Side-chain substitutions in a minibinder against a LAGLIDADG homing endonuclease

The target was a LAGLIDADG homing endonuclease from Bacillota, or possibly one domain of it: MVDNNTIMESGICIECGAKGIDGLSCYEMFQFPLVWEHNDPKLYDLHFWLVSCYMIQHPSNYTEDGYNLLIKLFTHAYDNKWGTDYILRKNRELVLKIGKITNPLPNHKRKRIYRKWSMTIEDIYINGEKNAINNISKWRDMIRKDLQI

The starting design was a 71-residue minibinder: MTYEEILEAFAQAIEDTLLAPGYILTDEQEAAFDAFYEANGGEPTEEDIAAAARELLYREDGERQREILGR

Structure prediction before any mutation:
Amino acid sequence: MVDNNTIMESGICIECGAKGIDGLSCYEMFQFPLVWEHNDPKLYDLHFWLVSCYMIQHPSNYTEDGYNLLIKLFTHAYDNKWGTDYILRKNRELVLKIGKITNPLPNHKRKRIYRKWSMTIEDIYINGEKNAINNISKWRDMIRKDLQI
Amino acid sequence: MTYEEILEAFAQAIEDTLLAPGYILTDEQEAAFDAFYEANGGEPTEEDIAAAARELLYREDGERQREILGR
């Protein structure tokens, strides 16, 4: 199971730099929009973006090749305005071409490298369900800009 | 669709949702699948399978959120 593997030091994620609001880790904050989207079809339309934005900011979940695949998928989907069904089809095709996608190391042995981002899961969590559509869309835009590719 | 084909479609829907290729269902998730399979008389549609996968993940997310709030 993909489980809580984010590491917070002094309430700050050592990977993405998000502040742990209410004493929560990044993974714990991430659980909230996942619940919000269940009862809101318009929010669930952004599900790929919610998950990909989170995972892009936590590269320790992937091998280098798996992370590069995720970045490629995100940027192509963004730049070409792909719909969700097409994105998932392309993901399946790309995964079949690359052998090792997820990081095989136990969570406590994974290397984590800090990167500064303009917007993180902190901004999604703290601004709540009513703002989630706008803020997840903004999060996607900010990551695309921050990637500079 | 056979039982195995329906299970594979269910597992694929979960993998797609989690962006976690190679994901292995937990015992609890397999039990939830079996209950779904029996409830559909062994003949669920593709739409039923995708909805069941989504509902399972939502239930698990809700359980985690409740645990967080109970701290």

The site was largely helical. Binder helix 1 and the following loop met target H47, F48, V51, L88 and R92, while helix 3 lay along target E28, Q31, F32, V35 and H38. All structures and outcomes here were predicted by computation, not measured, and real binding may differ. Each trial made several substitutions in the template, the best binder up to that point.

In trial 1, L19M, E55S and R64L together appeared highly detrimental to predicted binding. In the template, L19 lay against target F48, V51 and S52, while E55 and R64 hydrogen-bonded to target H38 and Q31. The variant could not be placed reliably, so no substitution could be singled out.

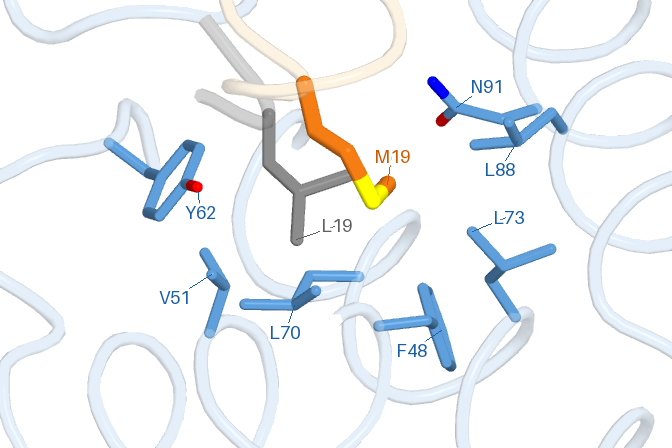
L19M overlaid on the template's pose near target F48, V51 and Y62, with the old side chain gray, the new one orange and target residues blue. Each close-up shows one of several predicted models, with close polar atoms joined by dashes; the text counts only contacts that most of the models share.

In trial 2, the modelled interaction of the T26F, R54Y, Y58W variant was far weaker than the template's. R54 had rested on target Y44 and Y58 on target H38, while T26 had no lasting contact. The larger rings may have fitted poorly, but the pose was too uncertain to tell.

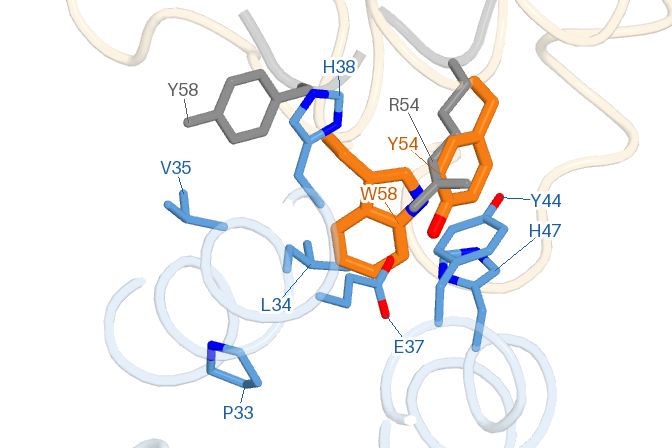
Y58W and R54Y overlaid on the template's pose near target V35, H38 and Y44.

In trial 3, Q12V, T17H and Q65L were predicted to enhance affinity, and the variant became the template. V12 still touched target R92. H17 kept threonine's packing and backbone hydrogen bond with target H47 and added a further hydrogen bond to it. L65 met target F32 and V35 as glutamine had, plausibly a better match for these nonpolar partners.

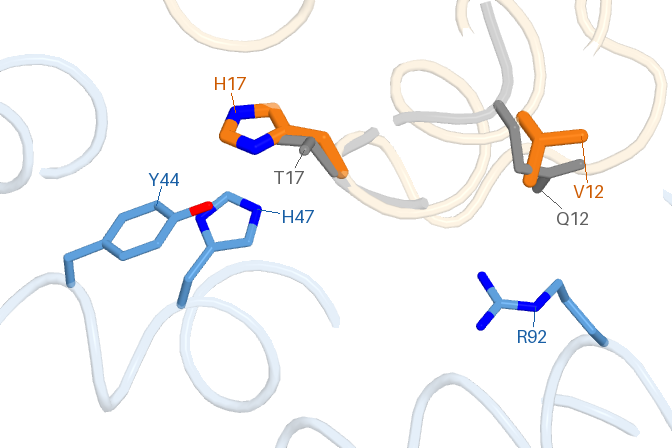
T17H and Q12V with target Y44, H47 and R92.

Trial 4 introduced L19I, R54E and R64Y, and computed affinity fell sharply. Isoleucine branches closer to the backbone than leucine, and the other substitutions removed arginines that hydrogen-bonded to target Y44 and Q31. No dependable pose emerged to distinguish these effects.

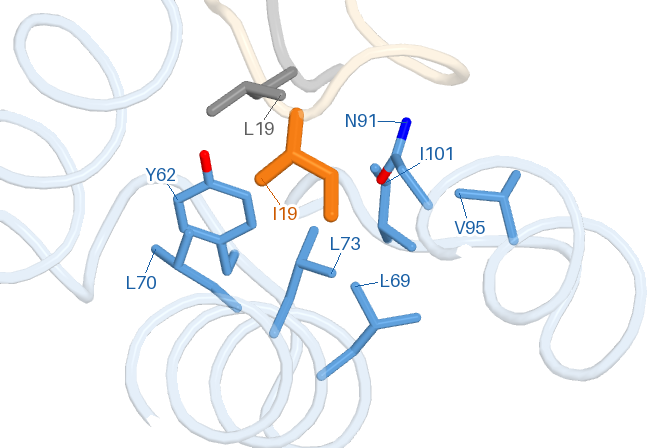
L19I with target Y62, L70 and N91.

Trial 5 examined Y23F and R71A, and the prediction was reduced binding. Y23 had hydrogen-bonded to the backbone of target M1, and R71 had formed a salt bridge with target E28. Stripped of the hydroxyl and the charge, neither position held a consistent contact, which probably explained the decline.

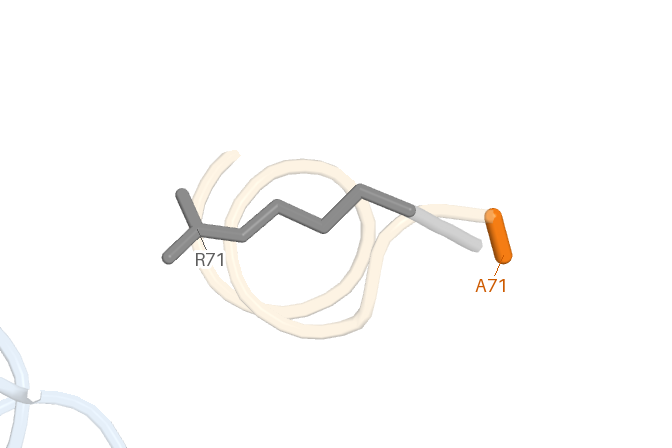
R71A, with the old binder overlaid on the new pose and no target residue near enough to draw.

In trial 6, L65Y and I68L were evaluated, and the predicted effect was strongly unfavorable. Y65 still met target F32 and V35, and L68 still met target E28, Q31 and F32. The unchanged partners left the loss unexplained, although side-chain shape may have mattered.

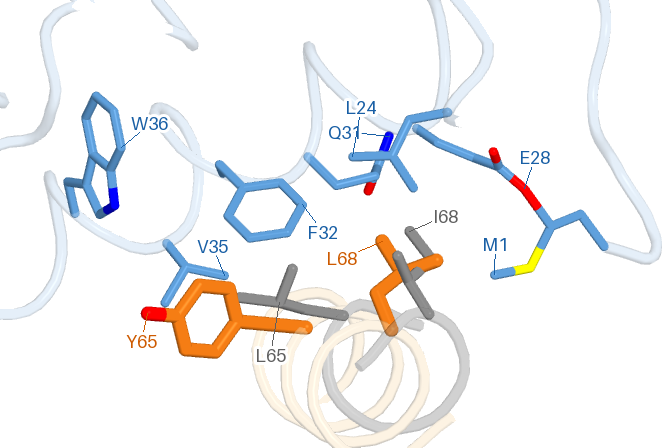
I68L and L65Y with target E28, Q31, F32 and V35.

In trial 7, L18I, L19F and R54Y appeared very damaging to modelled binding. The original residues had touched target M1, the patch around F48, and Y44, respectively. The variant had no trustworthy pose in which to inspect their replacements.

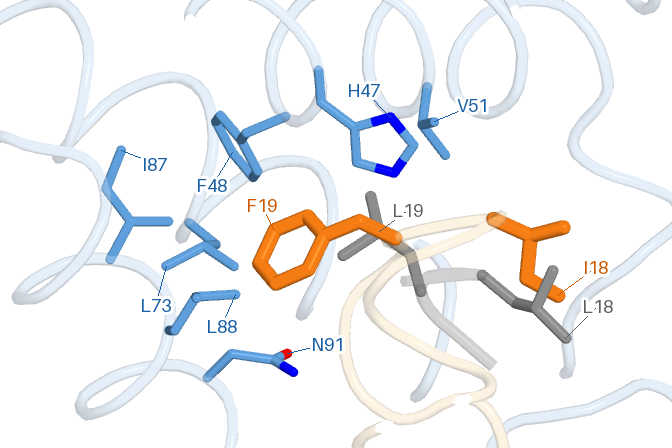
L19F and L18I with target H47, F48, V51 and L88.

In trial 8, the H17V, Y23R, L69A variant lost much of the template's predicted strength. Valine lacked the polar ring that H17 offered target H47, arginine replaced the tyrosine at target M1, and alanine shortened the leucine on target F32. The new contacts could not be established.

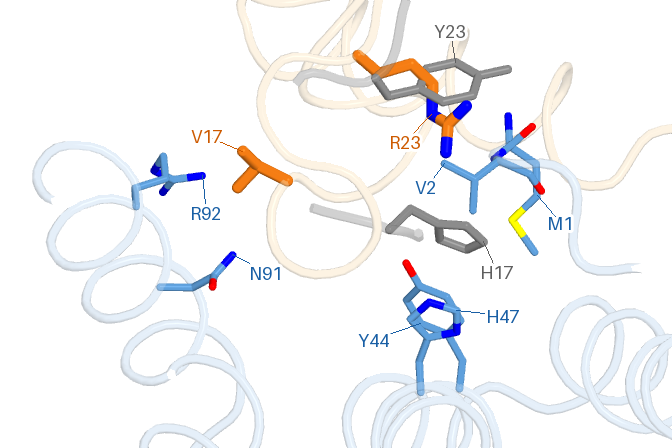
H17V and Y23R overlaid on the template's pose near target M1, Y44 and H47.

In trial 9, D16W, L19Y and R64Q greatly reduced computed affinity. W16 reached target F48, I87, L88 and N91 but gave up the salt bridge to R92. Y19 left target F48, V51 and S52 to touch L70 and hydrogen-bond to N91. Q64 still touched target Q31, without the hydrogen bond. The new contacts apparently did not compensate for those lost.

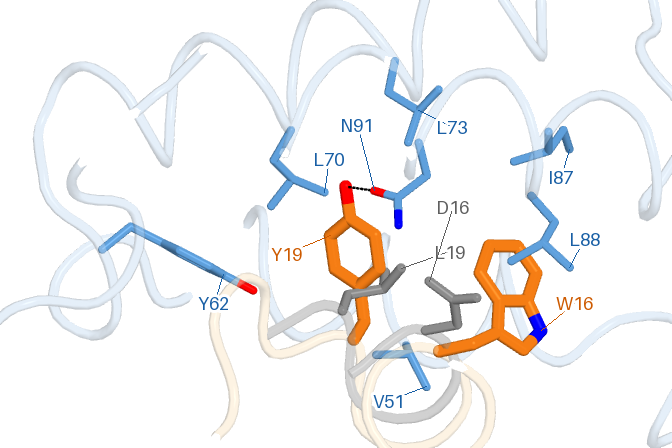
L19Y and D16W with target V51, L70, L88 and N91.

Trial 10 introduced P21S and D48E, and predicted affinity rose, so both were carried forward. P21 had packed against target V95 and I101. S21 stayed on I101 and hydrogen-bonded to the backbone of target I101 and T102. Unlike proline, serine has a hydroxyl and a backbone NH, which likely suited this loop. Binder E15 also gained a salt bridge to target R92. Position 48 stayed off the interface, making S21 the likelier contributor, though it was not tested alone.

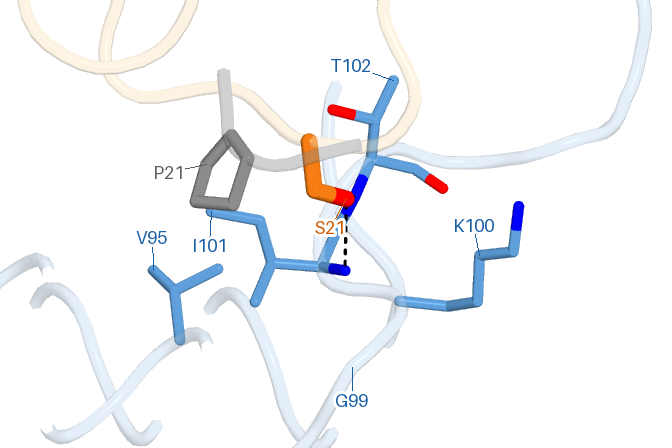
P21S with target V95, I101 and T102.

Trial 11 examined L19F, Y23M and L57V, and the model indicated much poorer binding. F19 retained target F48 and V51 and reached L88, but lost S52 and the backbone hydrogen bond to Y62. Neither M23 nor V57 engaged the target steadily. Binder S21 also lost a hydrogen bond to target T102, suggesting that the binder loop had shifted.

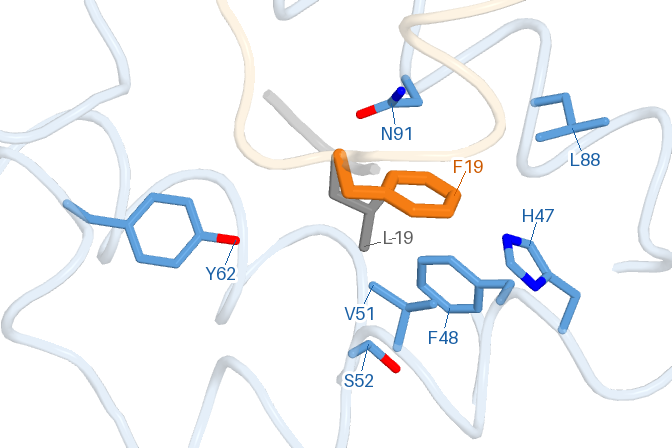
L19F with target F48, V51, S52 and Y62.

In trial 12, E15S, Y58M and G62H were judged unfavorable for predicted binding. S15 lost the salt bridge to target R92, and M58 kept target H38 but not Y44. Binder H62 gained packing and a hydrogen bond with target H38, which seemingly did not offset the losses.

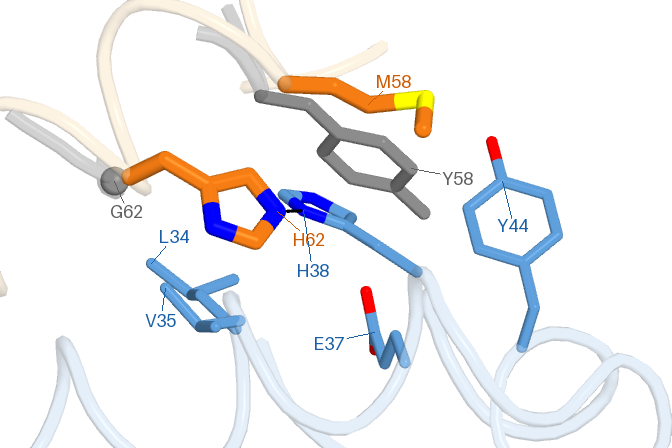
Y58M and G62H with target V35, H38 and Y44.

In trial 13, P44V, G62L and E63R appeared beneficial to computed binding, and the variant became the template. V44 and R63 made no stable target contact, and L62, like glycine, only grazed target V35. Binder Y58 exchanged target Y44 for V35, and I68 reached target L24. These contacts did not clearly explain the gain, although leucine in place of glycine may have steadied helix 3.

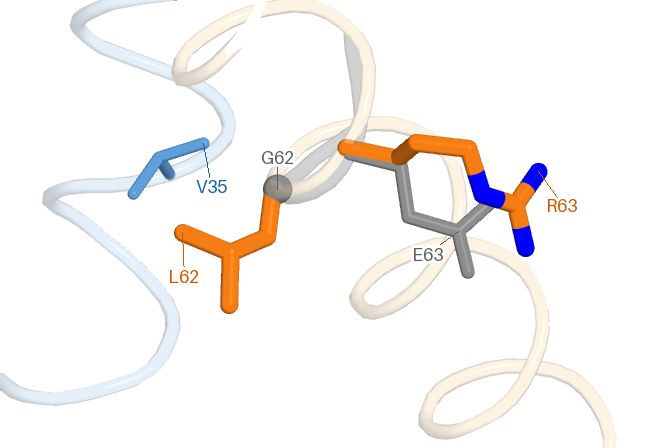
G62L and E63R with target V35.

In trial 14, the modelled interaction of the E15R, L18M, L19I variant weakened greatly. The charge reversal at position 15 removed the salt bridge to target R92, while M18 stayed on target M1. I19 touched target H47, F48 and V51 but lost S52 and the backbone bond to Y62. Binder S21 lost its hydrogen bonds to target I101 and T102, again suggesting a displaced loop.

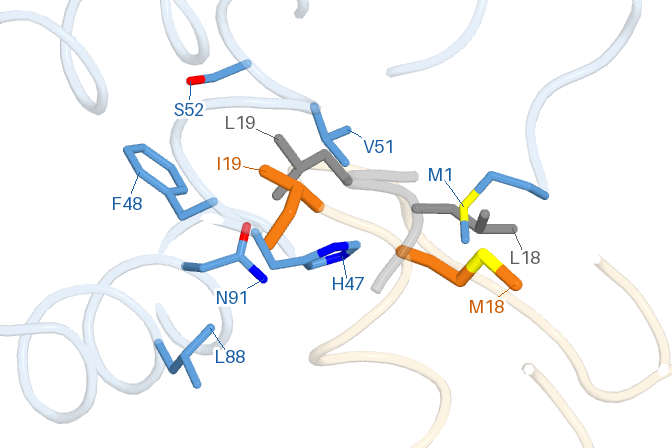
L19I and L18M with target M1, F48, V51 and S52.

In trial 15, L19N, A20S and D61F were predicted to cause a large drop in affinity. N19 kept target V51 and the backbone bond to Y62 but lost F48 and S52, and its polar amide probably suited this patch poorly. S20 still only brushed target I101 and T102, and F61 touched target L34 as aspartate had.

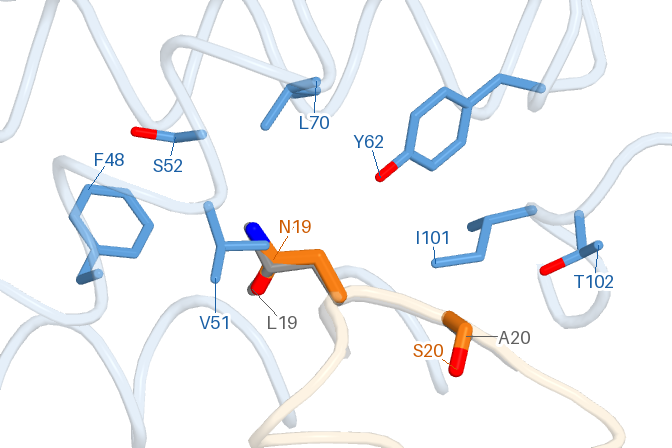
L19N and A20S with target F48, V51, Y62 and I101.

Trial 16 introduced R54M and I68A, and computed affinity decreased. M54 made only slight contact with target Y44, on which arginine had packed. A68 retained target F32 but no longer reached L24, E28 or Q31. Binder E55 also lost its hydrogen bond to target H38.

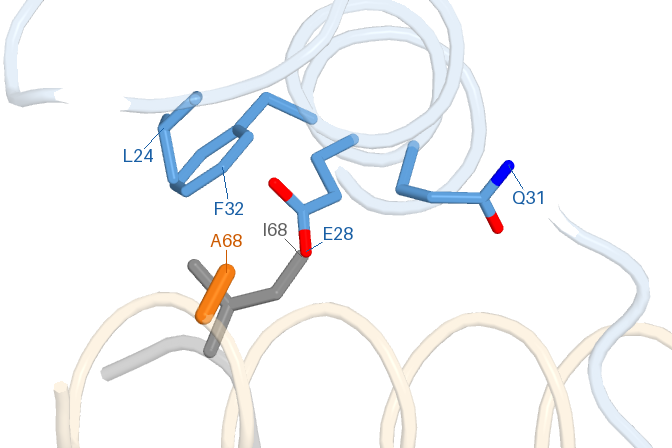
I68A with target L24, E28, Q31 and F32.

Trial 17 examined A20D, Y58F and I68A, and predicted binding was about unchanged, so the template was kept. D20 settled against target T102, F58 preserved tyrosine's contacts with target V35 and H38, and A68 touched only target E28. Binder S21 traded its hydrogen bonds with target T102 for one to the backbone of G99. Either I68A cost little, with R54M behind the previous decline, or the other substitutions compensated.

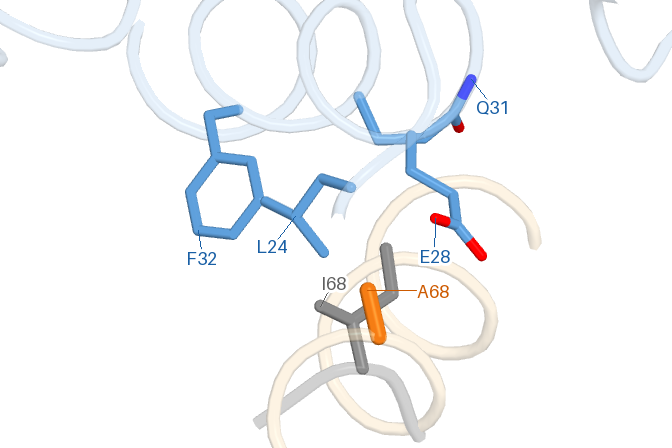
I68A with target L24, E28, Q31 and F32.

The best design came from trial 13 and carried Q12V, T17H, P21S, P44V, D48E, G62L, E63R and Q65L. It was predicted to bind far better than the starting design, with a confidently modelled interface.

Its sequence was: MTYEEILEAFAVAIEDHLLASGYILTDEQEAAFDAFYEANGGEVTEEEIAAAARELLYREDLRRLREILGR

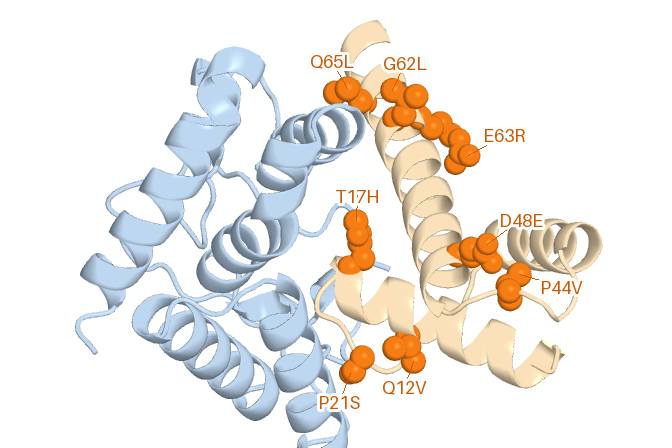
The final complex, with the target pale blue, the binder pale orange and side chains differing from the start as orange spheres.

The predictions favored leucine at binder position 19, against target F48, V51 and S52, with its backbone bonded to target Y62. Every variant with methionine, isoleucine, phenylalanine, tyrosine or asparagine there fared far worse, though always alongside other substitutions. Around it, they favored acidic residues at 15 and 16 for target R92, histidine at 17 for target H47, and serine at 21 for the target backbone at I101 and T102.

On helix 3, they favored leucine at 65 against target F32 and V35, tyrosine or possibly phenylalanine at 58, and arginines at 54 and 64 for target Y44 and Q31. Isoleucine at 68 was retained, though its importance was uncertain. The predictions argued against removing the charges that paired with target R92 and E28, the latter from binder R71, and against introducing larger aromatic residues at 16, 19, 58 or 65.